The target is the putative 6-carboxy-5,6,7,8-tetrahydropterin synthase (queD) of Pyrococcus abyssi.

Target sequence: MKRVVSIKRRIYWTKEFDSSHFLELEYESKCRRLHGHTYRVEVEIEGEPNEHGMIFDFNHLSELIKTLDHKVIVSEKWVRYEEGYVLIEKNDKLLKLPRSEVVVIDKPNVTAEYIAEWISERILENAGENVREIRVRVWEDPRSYAEITLTLKPQGS

Starting antibody Fv, numbered sequentially along each chain: VH: QVQLVESGGGVVQPGRSLRLSCTASGFTFSNYRMHWVRQAPAKGLEWVATISYDGSNKQYADSVKGRFTFSRDNSQDTLYLQLNSLRPEDTAVYYCAKVYYSGEWYFDYWGQGTMVTVSS VL: AIRMTQSPSSFSASTGDRVTITCRASQGISSYVAWYQQKSGKAPKFLIYKASTLQSGVPSRFSGSGSGTDFTLTINSLQSEDFATYYCQQYYSYPLTFGQGTRVEIT

Structure prediction before any mutation:
């Protein structure tokens, strides 16, 4: 009789990145102004080792977060494009920035919740059938975070 | 695993209409900008149209403006391309394609395509 | 619209050969170039973005280079599965445009 009933395996990874953003809010708030954070992202992935013995390749996580680092993060709803530039118009701002300096996310706002969701989607896109759960936390400061957990259905449902 | 499956192609006479569909799976469809790209027989690739994640922003190639309408139903994970006033030069395989995200307009996943033939 | 011109239009090669395909843009497009491989009767397969960055899972024998107007795709030591048509694509501005394709054929 085996003593072990099941094995659950999880990996953990974390990195900081520096980005600027602002929020679309119907009320007055300093968060409506362009400002920056040193974000910290934490990633947990549960699953089984793939053919290479990994649940998920940490290098893919590093490359993903690198795309956010030292960038201005904006909503797709606020932008227009002009030959190599992003024009950002919202909250009485008009910014024209080189496209390489901006990350345009497919979310209606740039909250920690939406940044976490955006990251989790990029992770999911590169996750094999061996992955069962993806958890992403995004810290805006040392005291507060937003968390997204994706629980993946077994194949064939 | 990302999958895109097009349907609705066929043979039609000039001036007629068709509606193409693309069903998506393996990713959170409602969070991604989507595109149509076509390829005439034995020819290269031509970008046709784009639609934002929520359907609120659309752009079209000049060759199809005013005749084609792109839409999406995020509750069904489905794209639609309404092809009106079809011309012989619209004859092509039509692919739906996904970008990595709105800021990067390269197509990391493509469907298998659906053939549209416009001939007398 | 930005015109992308590929050369050569076709190329005969043997396995083990080094193949170079060029793509020229009608204006400066920085490094906003992607490359695709398409086999007969199949959808295009994504290979390279930002002119030189390989997509995950693409064999290291593929490489891309260039900035501005002149871009190249290189296949070091061609394999039997690499015989296909290759397209460059600019994503600097709408409308998005592709090169006319380069067919790599077996000798």
């Amino acid at each position: 009789m085996k003593r072990v009933v099941s094995i659950k395996r999880r990996i953990y990874w974390t990195k900081e990145f520096d980005s600027s953003h602002f929020l679309e809010l119907e009320y007055e708030s300093k968060c409506r102004r362009l400002h920056g954070h040193t974000y910290r992202v934490e990633v947990e992935i549960e699953g089984e080792p793939n053919e290479h013995g990994m649940i998920f390749d940490f290098n893919h996580l590093s490359e993903l977060i690198k795309t956010l680092d030292h960038k201005v993060i904006v909503s797709e709803k606020w932008v227009r494009y002009e030959e190599g530039y992003v024009l950002i118009e919202k909250n009485d701002k008009l910014l024209k920035l080189p496209r390489s300096e901006v990350v345009v996310i497919d979310k209606p706002n740039v909250t920690a919740e939406y940044i976490a969701e955006w990251i989790s989607e990029r992770i999911l896109e590169n996750a094999g059938e061996n992955v069962r759960e993806i958890r992403v936390r995004v810290w805006e400061d040392p005291r507060s975070y937003a968390e997204i957990t994706l629980t993946l259905k077994p194949q064939g449902s | 695993q990302v999958q895109l499956v097009e349907s609705g192609g066929g043979v039609v006479q000039p001036g007629r209409s068709l509606r193409l569909s693309c069903t998506a799976s393996g990713f959170t469809f409602s969070n991604y900008r989507m595109h149509w790209v076509r390829q005439a027989p034995a020819k290269g690739l031509e970008w046709v149209a784009t639609i934002s994640y929520d359907g609120s922003n659309k752009q079209y190639a000049d060759s199809v403006k005013g005749r084609f309408t792109f839409s999406r139903d995020n509750s069904q994970d489905t794209l639609y391309l309404q092809l009106n006033s079809l011309r012989p030069e619209d004859t092509a395989v039509y692919y739906c394609a996904k970008v990595y995200y709105s800021g990067e307009w390269y197509f990391d996943y493509w469907g298998q395509g659906t053939m549209v033939t416009v001939s007398s | 619209a930005i015109r992308m011109t590929q050369s050569p239009s076709s190329f005969s090669a043997s396995t083990g050969d080094r193949v170079t395909i060029t793509c020229r843009a009608s204006q400066g497009i920085s490094s906003y170039v992607a490359w695709y491989q398409q086999k007969s009767g199949k959808a295009p397969k994504f290979l390279i973005y930002k002119a030189s960055t390989l997509q995950s899972g693409v064999p290291s024998r593929f490489s891309g280079s260039g900035s501005g107007t002149d871009f190249t795709l290189t296949i070091n030591s061609l394999q039997s599965e690499d015989f296909a048509t290759y397209y460059c694509q600019q994503y600097y501005s709408y409308p998005l445009t592709f090169g006319q394709g380069t067919r790599v054929e077996i000798t």

All structures and binding effects described here, however plausible, are computed predictions rather than measurements.

## Variant 1: heavy 31 and 32

Binding is evaluated for heavy p.Asn31Ser + p.Tyr32Phe, which is predicted to help. In CDR-H1, heavy Ser31 keeps the asparagine's hydrogen bonds to target Lys107 and Glu121 but no longer packs against the glutamate. Heavy Phe32 still rests against target Glu121 and Arg122, although without a hydroxyl it loses its hydrogen bonds to them. These losses do not explain the gain, and neither substitution can be credited alone. Both enter the parent sequence, the best design so far, on which each variant is built.

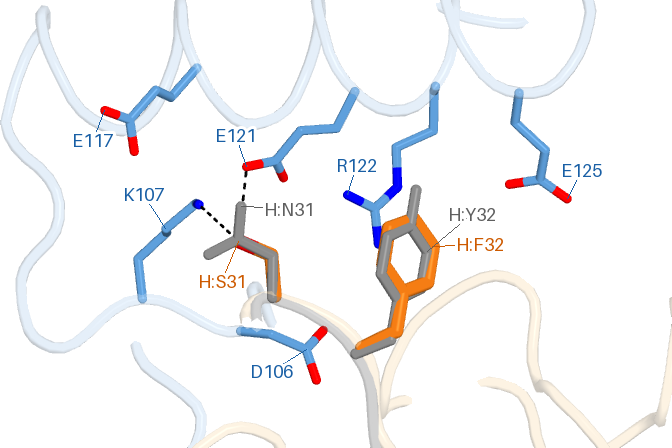
Heavy p.Asn31Ser + p.Tyr32Phe, with old side chains in gray, new ones in orange, and target residues, including Lys107, Glu121 and Arg122, in blue. The close-ups each come from a single predicted structure, whose polar contacts are dashed; some don't hold up in repeat predictions, and the text doesn't count them.

## Variant 2: heavy 32 and 57

For the binder carrying heavy p.Phe32Tyr + p.Asn57Tyr, predicted association is on par with the parent sequence, which is retained. Heavy Tyr32 hydrogen-bonds to target Glu125 and the Glu121 backbone, while heavy position 57 in CDR-H2 makes no stable contact as either residue. The new bonds may only repay the cost of removing water from the hydroxyl.

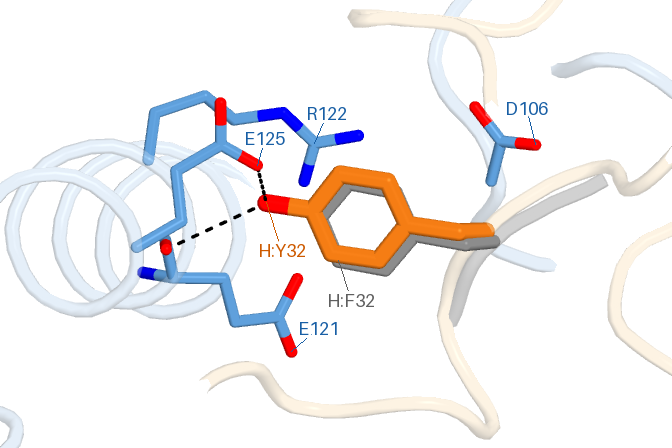
Heavy p.Phe32Tyr beside target Glu121, Arg122 and Glu125.

## Variant 3: heavy 32 and 105

Heavy p.Phe32Tyr + p.Trp105Ser is expected to lower affinity sharply and is discarded. In the parent sequence, heavy Trp105 of CDR-H3 lies against target Tyr81 and Arg99; the variant cannot be placed reliably on the target. Since heavy Tyr32 is tolerated in variant 2, the likely cause is loss of the broad indole surface, which serine cannot replace.

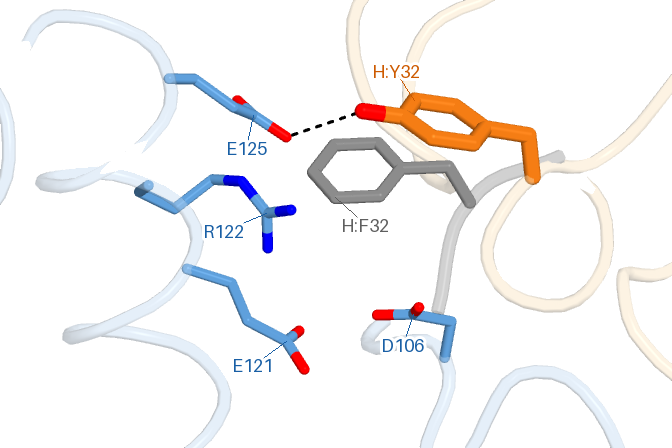
Heavy p.Phe32Tyr with target Asp106, Glu121, Arg122 and Glu125.

## Variant 4: heavy 30 and 32

With heavy p.Ser30Asp + p.Phe32Tyr, the binder is predicted to rank alongside the parent sequence, which stays unchanged. Heavy position 30 has no persistent contact as serine or aspartate, so the added charge probably matters little. Heavy Tyr32 again bonds to target Glu125 and the Glu121 backbone without evident benefit.

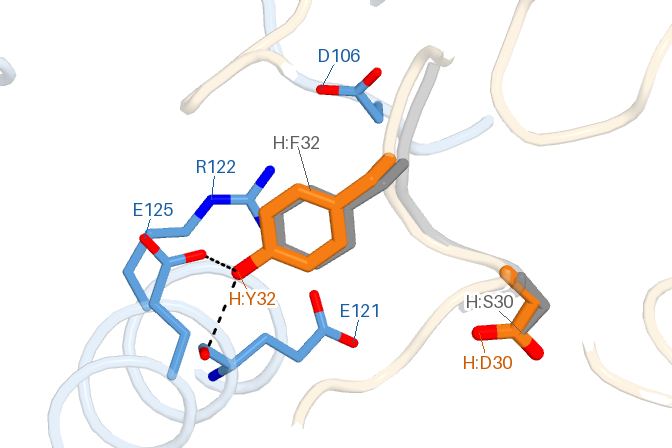
Heavy p.Ser30Asp + p.Phe32Tyr with target Glu121, Arg122 and Glu125.

## Variant 5: heavy 32 and 100

Computation for heavy p.Phe32Tyr + p.Tyr100His gives much weaker binding, and the pair is dropped. Heavy Tyr100 in CDR-H3 packs against target Arg122 and Glu125, and its backbone bonds to the arginine. The variant has no dependable bound model, but the smaller, more polar histidine plausibly covers this stretch of helix less well.

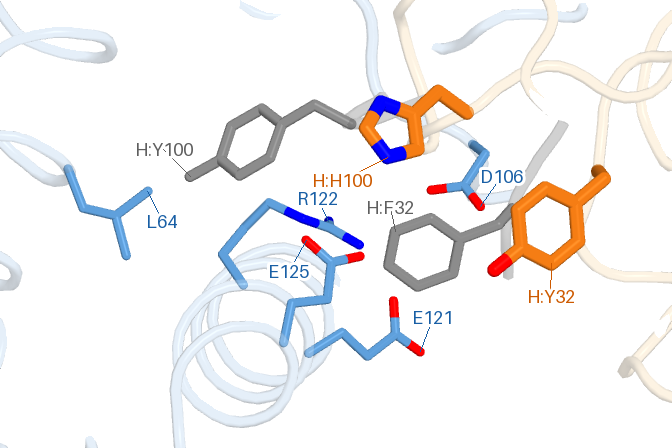
Heavy p.Phe32Tyr + p.Tyr100His with target Leu64, Arg122 and Glu125.

## Variant 6: heavy 103

Binding is evaluated for heavy p.Gly103Asn, which is predicted to help slightly. The glycine in CDR-H3 offers only a backbone hydrogen bond to target Arg99. Asparagine preserves it, packs against target Tyr81 and Val104, and bonds to the backbone of target Val102. Its short amide seems suited to pairing with this strand, and it joins the parent sequence.

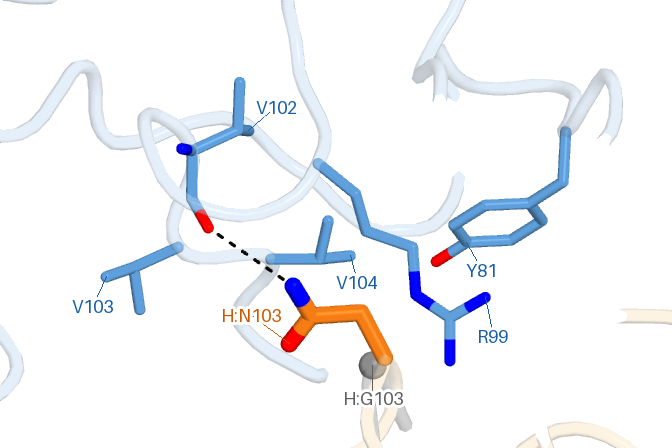
Heavy p.Gly103Asn beside target Tyr81, Arg99, Val102 and Val104.

## Variant 7: heavy 32, 103 and 106

For the binder carrying heavy p.Phe32Tyr + p.Asn103Gly + p.Tyr106His, modelled association is slightly disfavored relative to the parent sequence, which stands. Glycine gives up the contacts with target Tyr81, Val102 and Val104, consistent with undoing the previous small gain. Heavy position 106 makes no stable contact before or after, though an indirect effect remains possible.

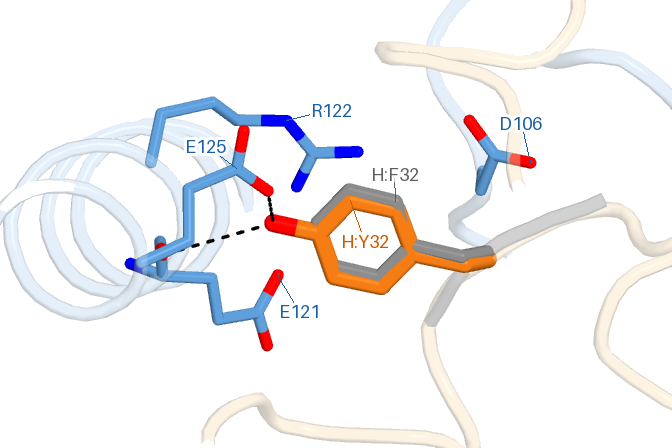
Heavy p.Phe32Tyr near target Glu121, Arg122 and Glu125.

## Variant 8: heavy 32 and 57, light 31

Heavy p.Phe32Tyr + p.Asn57Lys + light p.Ser31Asn is expected to leave affinity intact and is not adopted. Whereas heavy Asn57 only grazes target Glu76, lysine forms a salt bridge with it, bonds to the backbones of target Glu76 and Val79, and packs against target Lys77. However, heavy Tyr53, Asp54 and Ser56 lose their contacts with that target lysine, including a salt bridge, so gains and losses may cancel. Light position 31 has no steady contact in either form.

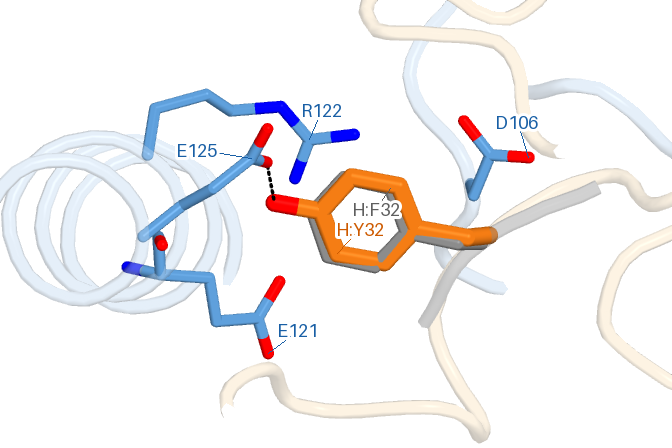
Heavy p.Phe32Tyr alongside target Glu121, Arg122 and Glu125.

## Variant 9: heavy 32, 53 and 103

With heavy p.Phe32Tyr + p.Tyr53Trp + p.Asn103Gly, the binder is predicted to rank level with the parent sequence, which is kept. In CDR-H2, heavy Trp53 retains the tyrosine's packing against target Glu76, Lys77, Asp106 and Lys107, reaches target Pro108, and hydrogen-bonds to the glutamate. The larger ring may offset the loss of heavy Asn103, but its effect is not isolated.

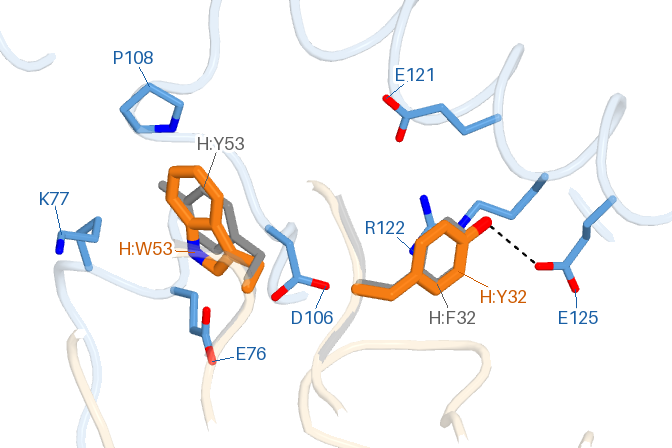
Heavy p.Phe32Tyr + p.Tyr53Trp with target Glu76, Lys77, Pro108 and Arg122.

## Variant 10: heavy 31, 32 and 103

Computed binding for heavy p.Ser31Asp + p.Phe32Tyr + p.Asn103Gly is far weaker, and the variant is set aside. Heavy Ser31 hydrogen-bonds to both target Lys107 and Glu121. Aspartate forms a salt bridge with the lysine but presses a negative charge against the glutamate. Because the other two substitutions appear together at little cost in variants 7 and 9, this repulsion is the likeliest explanation.

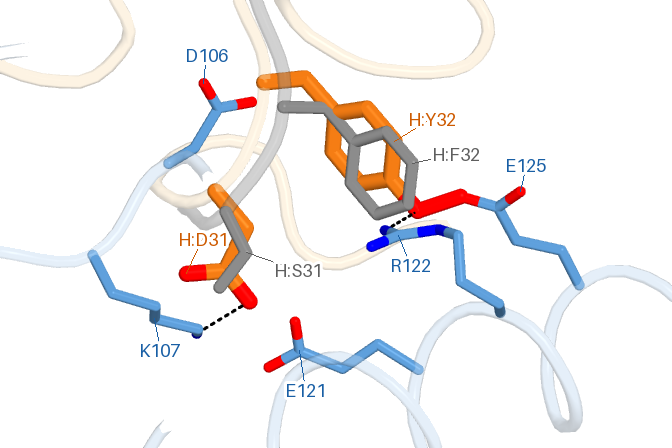
Heavy p.Ser31Asp + p.Phe32Tyr beside target Lys107, Glu121 and Arg122.

## Variant 11: heavy 32, 58 and 103

Binding is evaluated for heavy p.Phe32Tyr + p.Lys58Thr + p.Asn103Gly, which is predicted to hurt greatly and is not carried forward. Besides the side-chain contacts of heavy Asn103, the variant loses packing between heavy position 32 and target Arg122, and the bond from heavy Ser31 to target Lys107. Heavy position 58 has no stable target contact as either residue, so the contacts do not readily explain so large a drop. The lysine might support the conformation of CDR-H2.

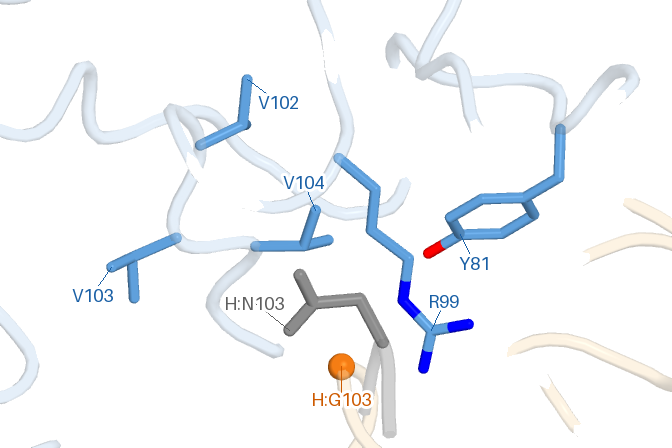
Heavy p.Asn103Gly beside target Tyr81, Arg99, Val102 and Val104.

## Variant 12: heavy 28, 32, 57 and 99

For the binder carrying heavy p.Thr28Val + p.Phe32Tyr + p.Asn57Lys + p.Val99Ile, predicted association is favored over the parent sequence, and all four substitutions are adopted. Heavy Val28 packs against target Glu121 as threonine does, and heavy position 99 still lacks a stable contact. Heavy Tyr32 and Lys57 repeat their interactions from variant 8, but here the salt bridge from heavy Asp54 to target Lys77 survives. Heavy Lys98 also gains packing against target Glu125. The comparison suggests that heavy Val28 or Ile99 helps settle the loops, although the gain can be assigned only to the set.

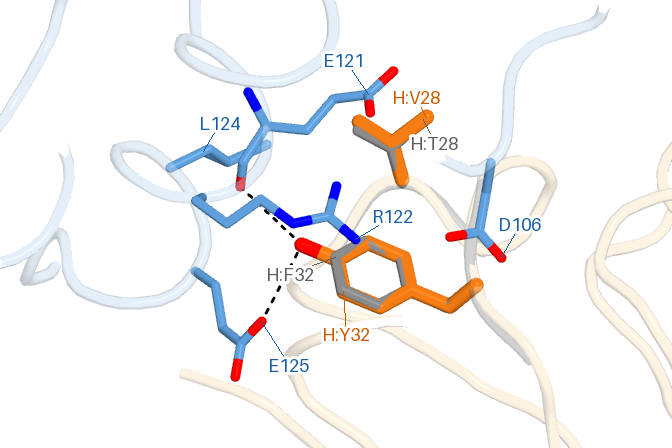
Heavy p.Thr28Val + p.Phe32Tyr with target Glu121, Arg122, Leu124 and Glu125.

## Variant 13: heavy 57

Heavy p.Lys57Trp is expected, with some doubt, to lower affinity, so lysine stays. Tryptophan still touches and hydrogen-bonds to target Glu76, but loses the salt bridge, the bonds to the target backbone and the packing against target Lys77. A flexible cation appears to suit this site better than a rigid, neutral ring.

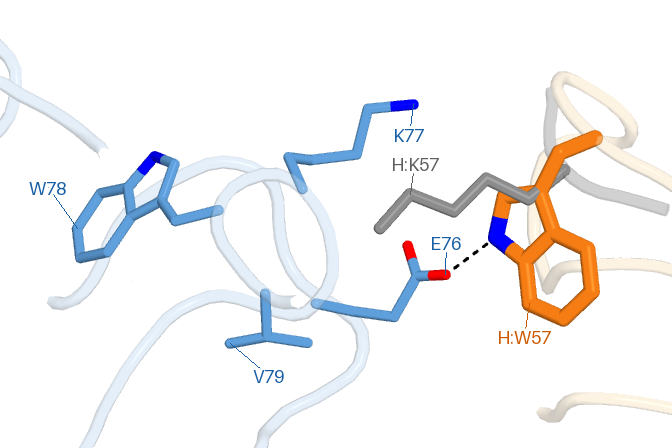
Heavy p.Lys57Trp beside target Glu76, Lys77, Trp78 and Val79.

## Variant 14: heavy 31

With heavy p.Ser31Thr, the binder is predicted to rank below the parent sequence, so serine stays. Threonine keeps the hydrogen bond to target Glu121 and adds packing and a backbone bond to target Arg122, but loses the bond to target Lys107. Its extra methyl group may keep the hydroxyl from bridging the two charged residues.

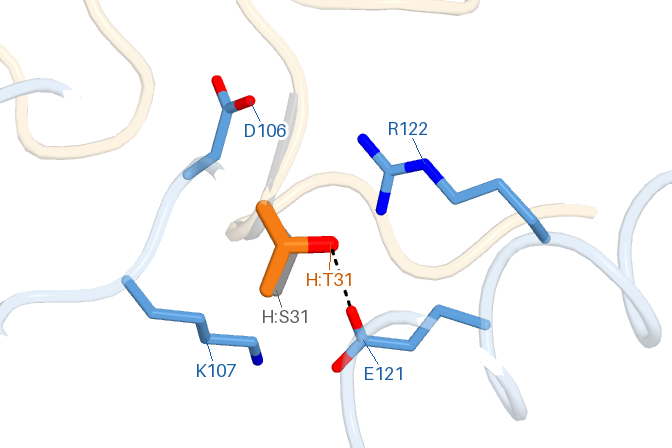
Heavy p.Ser31Thr beside target Lys107, Glu121 and Arg122.

## The final design and the target's preferences

Variant 12 is the best overall and is predicted to bind far better than the starting antibody. It differs from the start by heavy p.Thr28Val + p.Asn31Ser + p.Asn57Lys + p.Val99Ile + p.Gly103Asn, with heavy position 32 back at tyrosine.

Final sequence: VH: QVQLVESGGGVVQPGRSLRLSCTASGFVFSSYRMHWVRQAPAKGLEWVATISYDGSKKQYADSVKGRFTFSRDNSQDTLYLQLNSLRPEDTAVYYCAKIYYSNEWYFDYWGQGTMVTVSS VL: AIRMTQSPSSFSASTGDRVTITCRASQGISSYVAWYQQKSGKAPKFLIYKASTLQSGVPSRFSGSGSGTDFTLTINSLQSEDFATYYCQQYYSYPLTFGQGTRVEIT

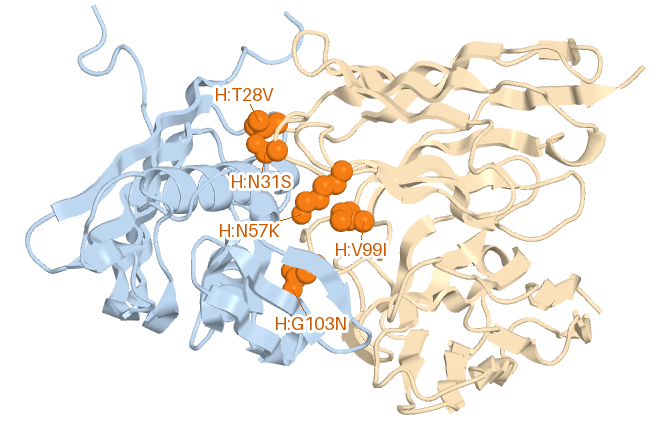
The final complex, with the target in pale blue, the binder in pale orange and side chains that differ from the start as orange spheres.

The predictions favor large aromatic residues in CDR-H3: heavy Tyr100 against target Arg122 and Glu125, and heavy Trp105 against target Tyr81 and Arg99. Between them, a short amide at heavy 103 adds a little, apparently by engaging the target strand. Light Tyr32, Tyr91 and Tyr92 also contact target Arg99, while heavy Arg33 and Lys98 form salt bridges with target Glu76 and Glu125 respectively, though none of these is tested by substitution.

Around this core, the predictions favor a small, neutral hydroxyl at heavy 31, bridging target Lys107 and Glu121. They also favor lysine at heavy 57, facing target Glu76, when accompanied by heavy Val28, Tyr32 and Ile99. Heavy 32 appears to accept phenylalanine or tyrosine, and heavy 53 tyrosine or tryptophan. The changes to avoid are acidic or branched residues at heavy 31, smaller residues at heavy 100 or 105, probably tryptophan at heavy 57, and possibly replacement of heavy Lys58, even though it makes no steady contact with the target.